Mutating a nanobody against a Paracoccaceae host attachment protein

The target, a host attachment protein from Paracoccaceae (possibly one domain of it): MVREGMKTRRNMILVAAERDLRLLVADGSDEPIKELRHVRAADLDRAASDGLRLGRFPKLIADFVESEWRKGGYDRLTLVAGAQMLRDMRQELPDRLRDRIAAVLDREMIDRPLRDIAGQLRAVHAI

The starting nanobody: DVQLQASGGGSVQAGGSLRLSCVASQNTISDYILGWYRQVPGSQRERVALILFSRLYYAGSVEGRFTISRDNAKNSIYLQMNNLKPEDSAVYYCRAYHNGAYWGQGTQVTVSS

Folding the sequences together gives this model.
Amino acid sequence: MVREGMKTRRNMILVAAERDLRLLVADGSDEPIKELRHVRAADLDRAASDGLRLGRFPKLIADFVESEWRKGGYDRLTLVAGAQMLRDMRQELPDRLRDRIAAVLDREMIDRPLRDIAGQLRAVHAI
Amino acid sequence: DVQLQASGGGSVQAGGSLRLSCVASQNTISDYILGWYRQVPGSQRERVALILFSRLYYAGSVEGRFTISRDNAKNSIYLQMNNLKPEDSAVYYCRAYHNGAYWGQGTQVTVSS
């Protein structure tokens, strides 16, 4: 393995539902994917019930992706969501991140175990 | 469980400033939903400020005067309170939402006329 000059090839995988978000990563390690973040509907609902106006969820997702992307090490983005959420997320993402979308899986998988998500992503050659 | 420790309260004259700190022990806070609340005796706690991802939210009564921020490396959030008014006197609490909701211990802020 080349240690110096090694190119990072991390795939940011975003699994979204109407009010849930999971951030996963595929980085070439022994595990096919790892879950880094899970923002749950219950936590968002609790924050919103305190009188916050959270805005549209796809916009919140786009802001989250941009913030996580700036942490570095990612070269592509994979989206997993139902058709309407995919459309909405694409509209909200800035052009430079939209250009990094390498794969899309039009499927509701927010409640699925990581193994199932990995299997589906592998089946479509996203990982 | 998330453990939160708030500090930085004190007494100040109206128009003054204070900076509150809240340290989360044992965990990385980068993906938490984090906020500051305050409570005047006899009232319910009210939200003052909140961080959600890269977005900041403020109560109307403090907007333009208070600033919430965080330092992920120190597992800390802050509330910079400028142009303080007697109406800002309260016990201030930090709160985290991460698979549940958690409160820190409060810190007293007292603003004299």

The site spans helical target residues such as D43, D50, L60, D63 and F64, the strand residues R37 and V39, and a loop containing G51 to L54. It mixes hydrophobic side chains with charges of both signs. Both chains are numbered sequentially, without an antibody numbering scheme. All structures and binding outcomes here are computational estimates, and none has been measured. Each round makes one mutation in the parent sequence, the best design up to that point, and is judged against it.

1. What does F53->P in the binder's CDR2 do? Prediction: binding is weaker. F53 rests against the target's hydrophobic L21, V39, L60 and F64, whereas the proline variant cannot be placed reliably. Losing the aromatic ring is a likely cause, and proline may also distort the loop.

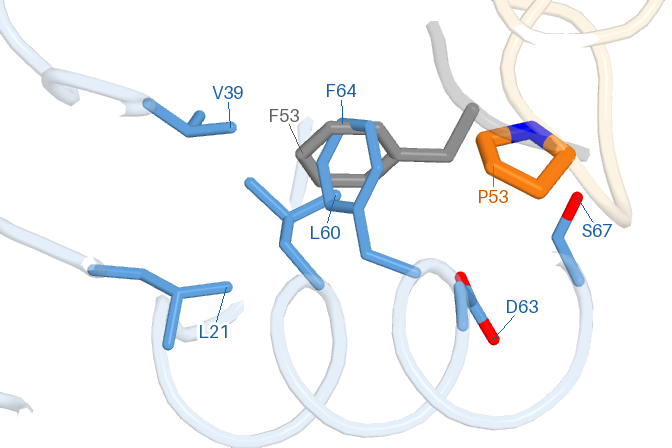
F53->P beside target L21, V39, L60 and F64, with the old side chain gray, the new one orange and target residues blue. Each close-up shows one of several predicted models, with close polar atoms joined by dashes; a bond that most other predictions lack is treated as absent in the text.

2. How does L52->T, next door in CDR2, fare? Prediction: it ranks lower. Binder L52 lies against target L44 and L60, and with threonine no dependable binding mode emerges. A shorter, polar side chain that branches near the backbone probably fits these leucines less well.

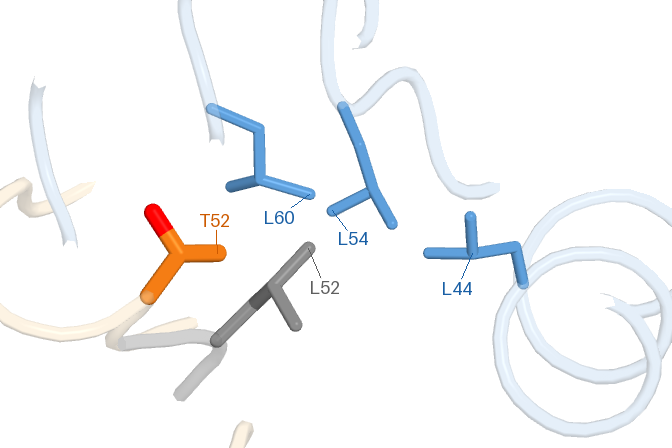
L52->T with target L44, L54 and L60.

3. What happens with S30->L in CDR1? Prediction: the ranking is about the same. S30 only grazes target R37, and leucine finds no lasting partner, so its extra hydrophobic surface seems to go unused. Binder Y97 also loses contact with target D43. The parent sequence is kept.

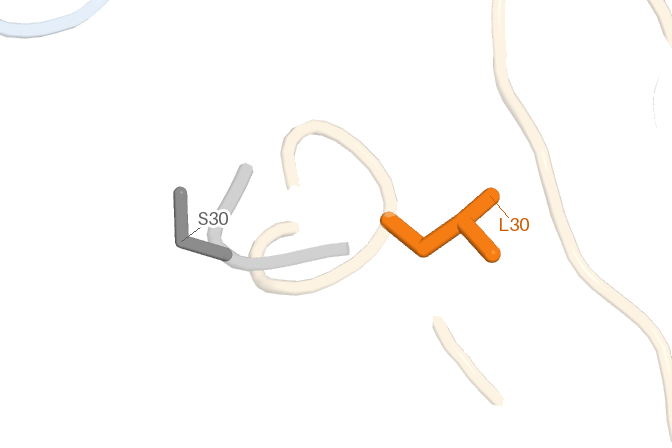
S30->L, with the old binder laid onto the new pose and no target residue near enough to draw.

4. What is the effect of R95->S in CDR3? Prediction: the calculation disfavors it. R95 makes only marginal contact with target R46 and D50, yet the serine variant has no trustworthy placement. Such light contacts do not explain the result.

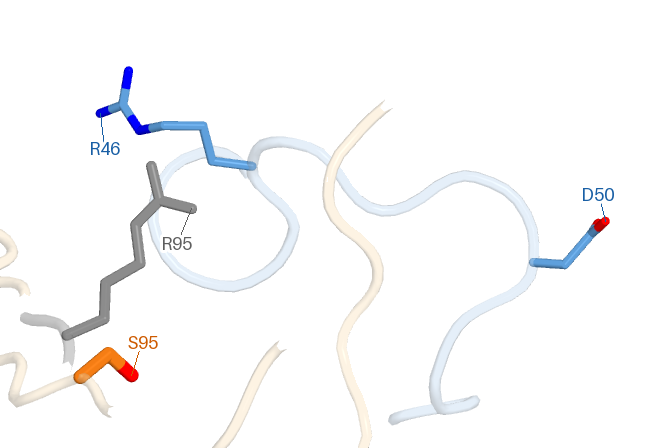
R95->S with target R46 and D50.

5. What does Y57->N in CDR2 bring? Prediction: the variant is expected to bind more tightly, and it becomes the parent sequence. Both side chains lie against L52 in the target loop. Elsewhere, binder L52 loses contact with target L44, and binder Y97 with target D43. The contacts give no clear reason for the gain, though a smaller polar residue may sit more easily beside the loop.

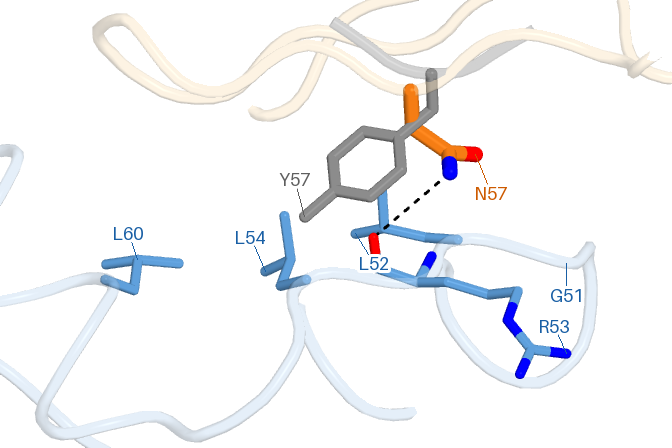
Y57->N with target G51, L52, R53 and L54.

6. How does Y97->R in CDR3 compare? Prediction: it ranks lower. Tyrosine lies along target R46, A47 and D50 and hydrogen bonds to D50. Arginine forms a salt bridge with D50 but brings its positive charge close to R46, and the backbone hydrogen bonds from binder N99 and G100 to target D43 disappear. Repulsion and lost bonds plausibly outweigh the new bridge.

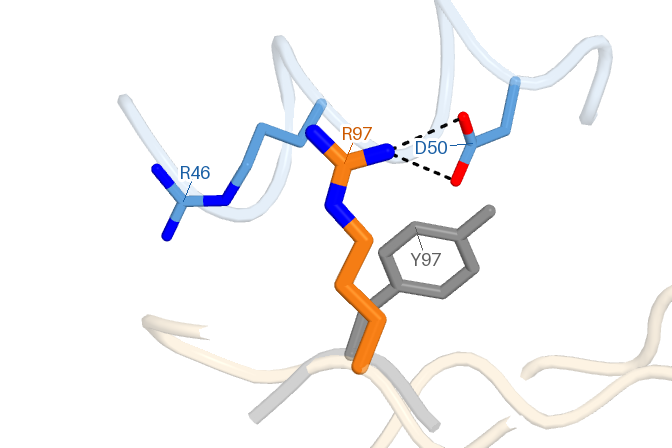
Y97->R with target R46 and D50, the old binder laid onto the new pose.

7. What about F53->V in CDR2? Prediction: the variant is computed to bind more weakly. In the parent sequence, F53 touches target V39 and F64. Valine keeps F64 and meets D63 but no longer reaches V39, which suggests that hydrophobicity without the size of a ring is not enough.

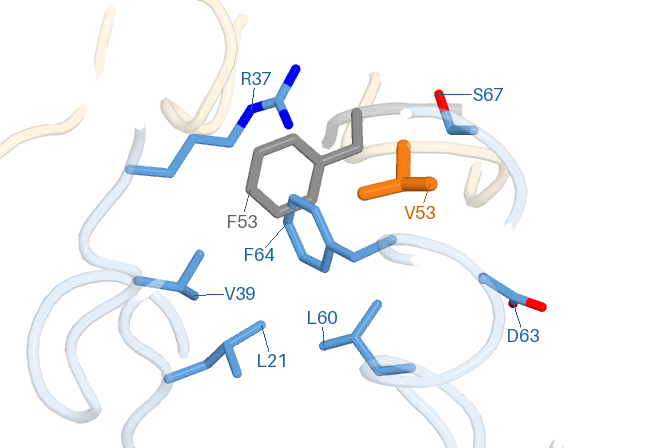
F53->V with target V39, L60, D63 and F64.

8. How does F53->R do at the same position? Prediction: modelled binding is far weaker. The ring's contacts with target V39 and F64 give way to a complex with no reliable arrangement. Placing a charged group in this hydrophobic patch is probably costly.

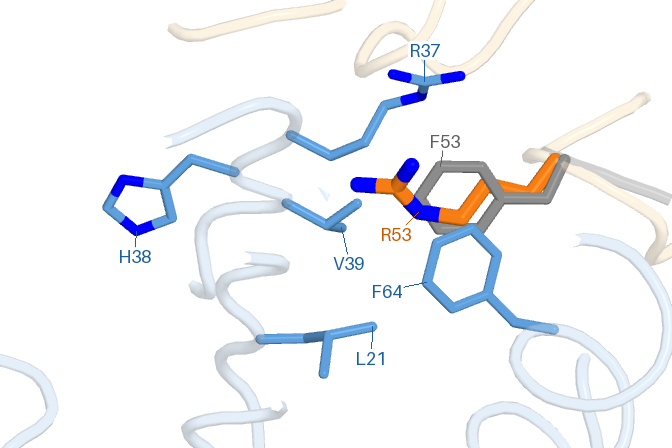
F53->R laid onto the earlier design's pose, with target L21, R37, V39 and F64.

9. What follows from G100->A in CDR3? Prediction: it is strongly disfavored. G100 makes a backbone hydrogen bond to target D43, and the alanine variant cannot be positioned with confidence. The added methyl group may cause crowding, or the loop may need backbone angles that only glycine adopts easily.

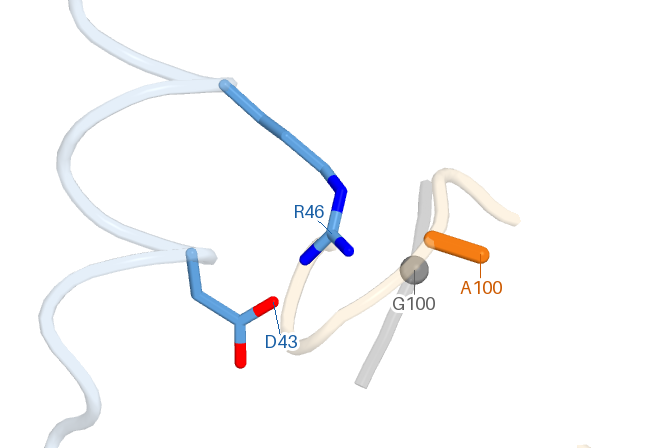
G100->A laid onto the earlier design's pose, with target D43 and R46.

10. Where does R55->W in CDR2 land? Prediction: about level with the parent sequence, which stays. Arginine lies against target L54 and L60, hydrogen bonds to the L54 backbone and forms a salt bridge with D63. Tryptophan gives up those polar links but covers L54, G55 and L60, so its broad surface may compensate.

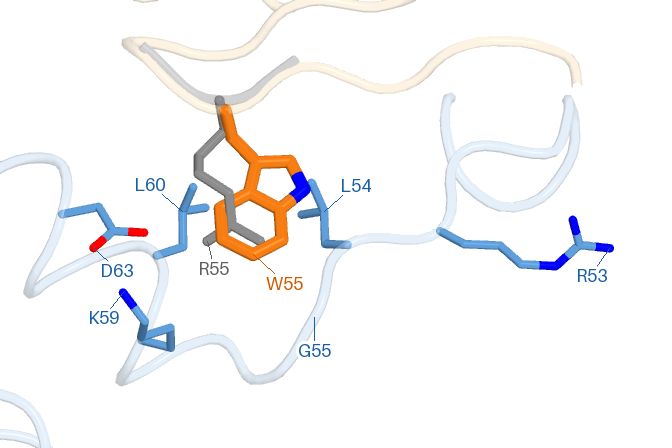
R55->W with target L54, G55, L60 and D63.

11. What does N57->W in CDR2 do? Prediction: it ranks far lower. Asparagine sits against target L52, while tryptophan leaves the binding mode uncertain. Since asparagine also outranks tyrosine, there appears to be little room for a bulky ring beside this loop.

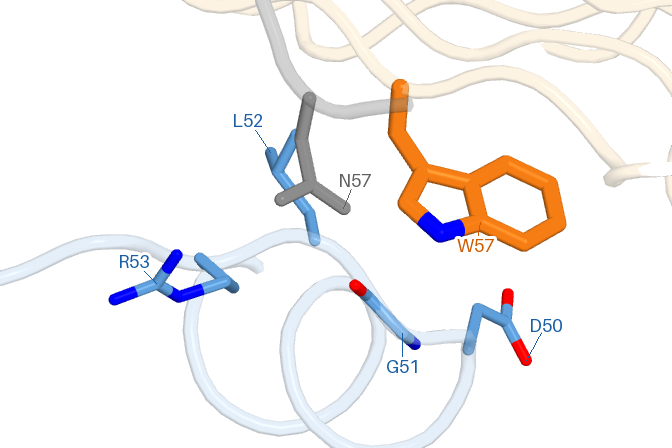
N57->W with target D50, G51, L52 and R53.

12. How does F53->W in CDR2 fare? Prediction: computed binding is essentially unchanged, and F53 is kept. Tryptophan retains the contacts with target V39 and F64 and adds L21 and L60. The patch seems to accept either aromatic ring, and the extra contacts bring no clear benefit.

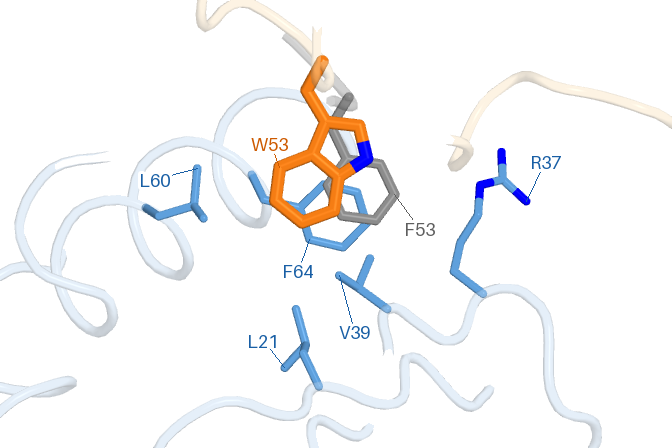
F53->W with target L21, V39, L60 and F64.

13. What is the effect of T28->D in CDR1? Prediction: the variant is expected to bind much more tightly, and the mutation is carried forward. Threonine has no consistent target partner, whereas aspartate forms a salt bridge with target R37. Binder Y97 also regains contact with target D43. Pairing an idle position with a nearby opposite charge is the likely source of the gain.

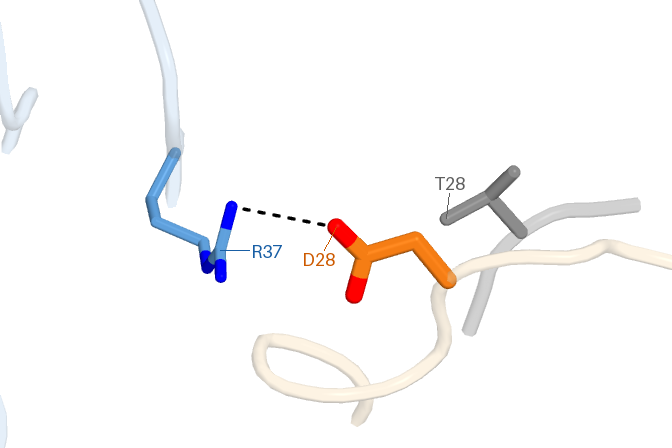
T28->D with target R37.

14. What happens with H98->L in CDR3? Prediction: the calculation favors it, and it joins the parent sequence. Histidine only brushes target H38, R40 and D43, while leucine settles against V39, D43 and F64, probably making better use of the hydrophobic patch. The nanobody also shifts. Binder D31 takes over the salt bridge with target R37 from D28, which now lies against target K71, and binder S30 moves its hydrogen bond from target R37 to S67. These rearrangements may contribute too.

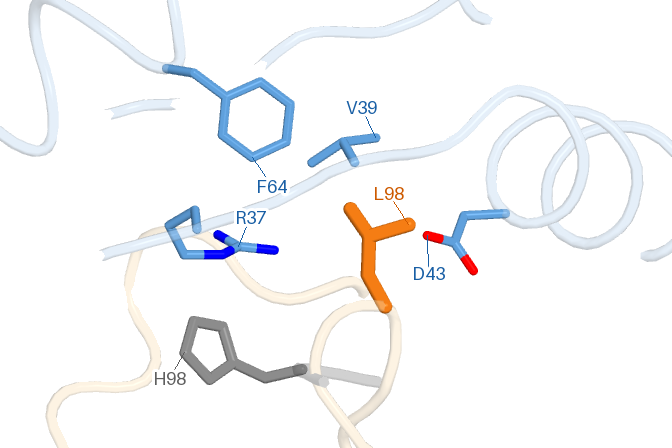
H98->L with target R37, V39, D43 and F64, the old binder laid onto the new pose.

15. How does R55->V in CDR2 compare? Prediction: modelled binding is far weaker. Valine still touches target L54 but loses the backbone hydrogen bond, the L60 contact and the D63 salt bridge. The nanobody moves, parting D28 from target K71 and S30 from target S67. As tryptophan is tolerated in round 10, albeit in an earlier parent sequence, reach may matter more here than charge.

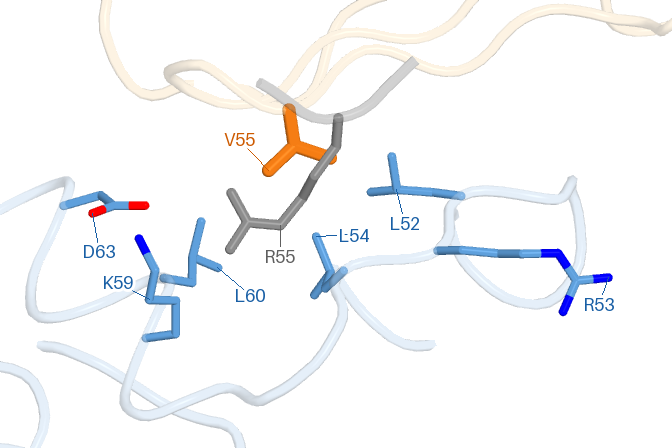
R55->V with target L54, K59, L60 and D63.

16. What does L52->I in CDR2 bring? Prediction: it ranks far lower. The binder's leucine only skims target L52, L54 and L60, and isoleucine makes firmer contact with L52 and L54. However, the nanobody repositions. It gains salt bridges from D31 to target K71 and from R95 to target D50, but loses hydrogen bonds from S30 to target S67 and from framework R47 to the target's D50 backbone. This trade does not clearly explain the drop. Threonine is also disfavored here, so branching near the backbone may be the problem.

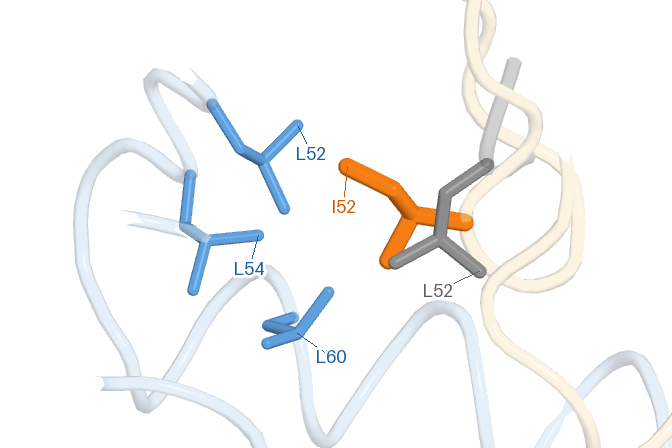
L52->I with target L52, L54 and L60.

The best design overall combines Y57->N, T28->D and H98->L: DVQLQASGGGSVQAGGSLRLSCVASQNDISDYILGWYRQVPGSQRERVALILFSRLNYAGSVEGRFTISRDNAKNSIYLQMNNLKPEDSAVYYCRAYLNGAYWGQGTQVTVSS

It is predicted to bind far more tightly than the starting nanobody, and its interface is modelled with confidence.

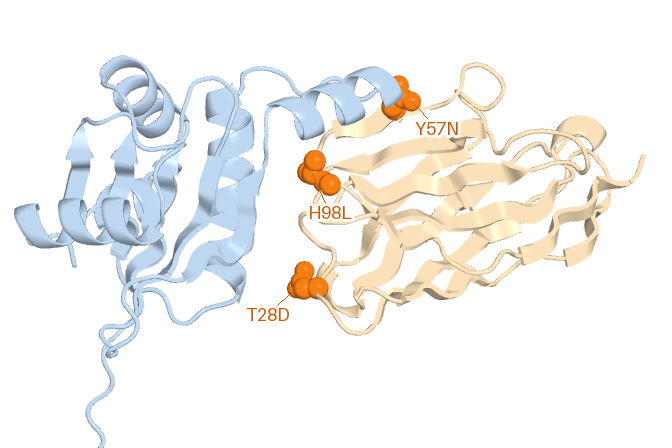
The final complex, with the target pale blue, the binder pale orange and side chains that differ from the start as orange spheres.

What does this target want from a binder? The predictions favor covering the hydrophobic patch around target V39, L60 and F64 with an aromatic ring at binder position 53 and leucine at 98. Along the target loop, they favor leucine at binder position 52, a long or broad side chain such as arginine or tryptophan at 55, and a compact asparagine at 57, which in the final model hydrogen bonds to the backbone of target G51.

Around this core, the calculation favors acidic CDR1 residues near target R37 and K71, with aspartate at 28 alongside D31. In CDR3 it favors keeping Y97, which hydrogen bonds to target D50, as well as R95 and G100, even though neither is a main contact in the final model.

The predictions argue against proline, valine or arginine at binder position 53, threonine or isoleucine at 52, valine at 55, bulky rings at 57, and arginine at 97 beside target R46. Even conservative changes, such as alanine at 100 or isoleucine at 52, can carry a large predicted cost.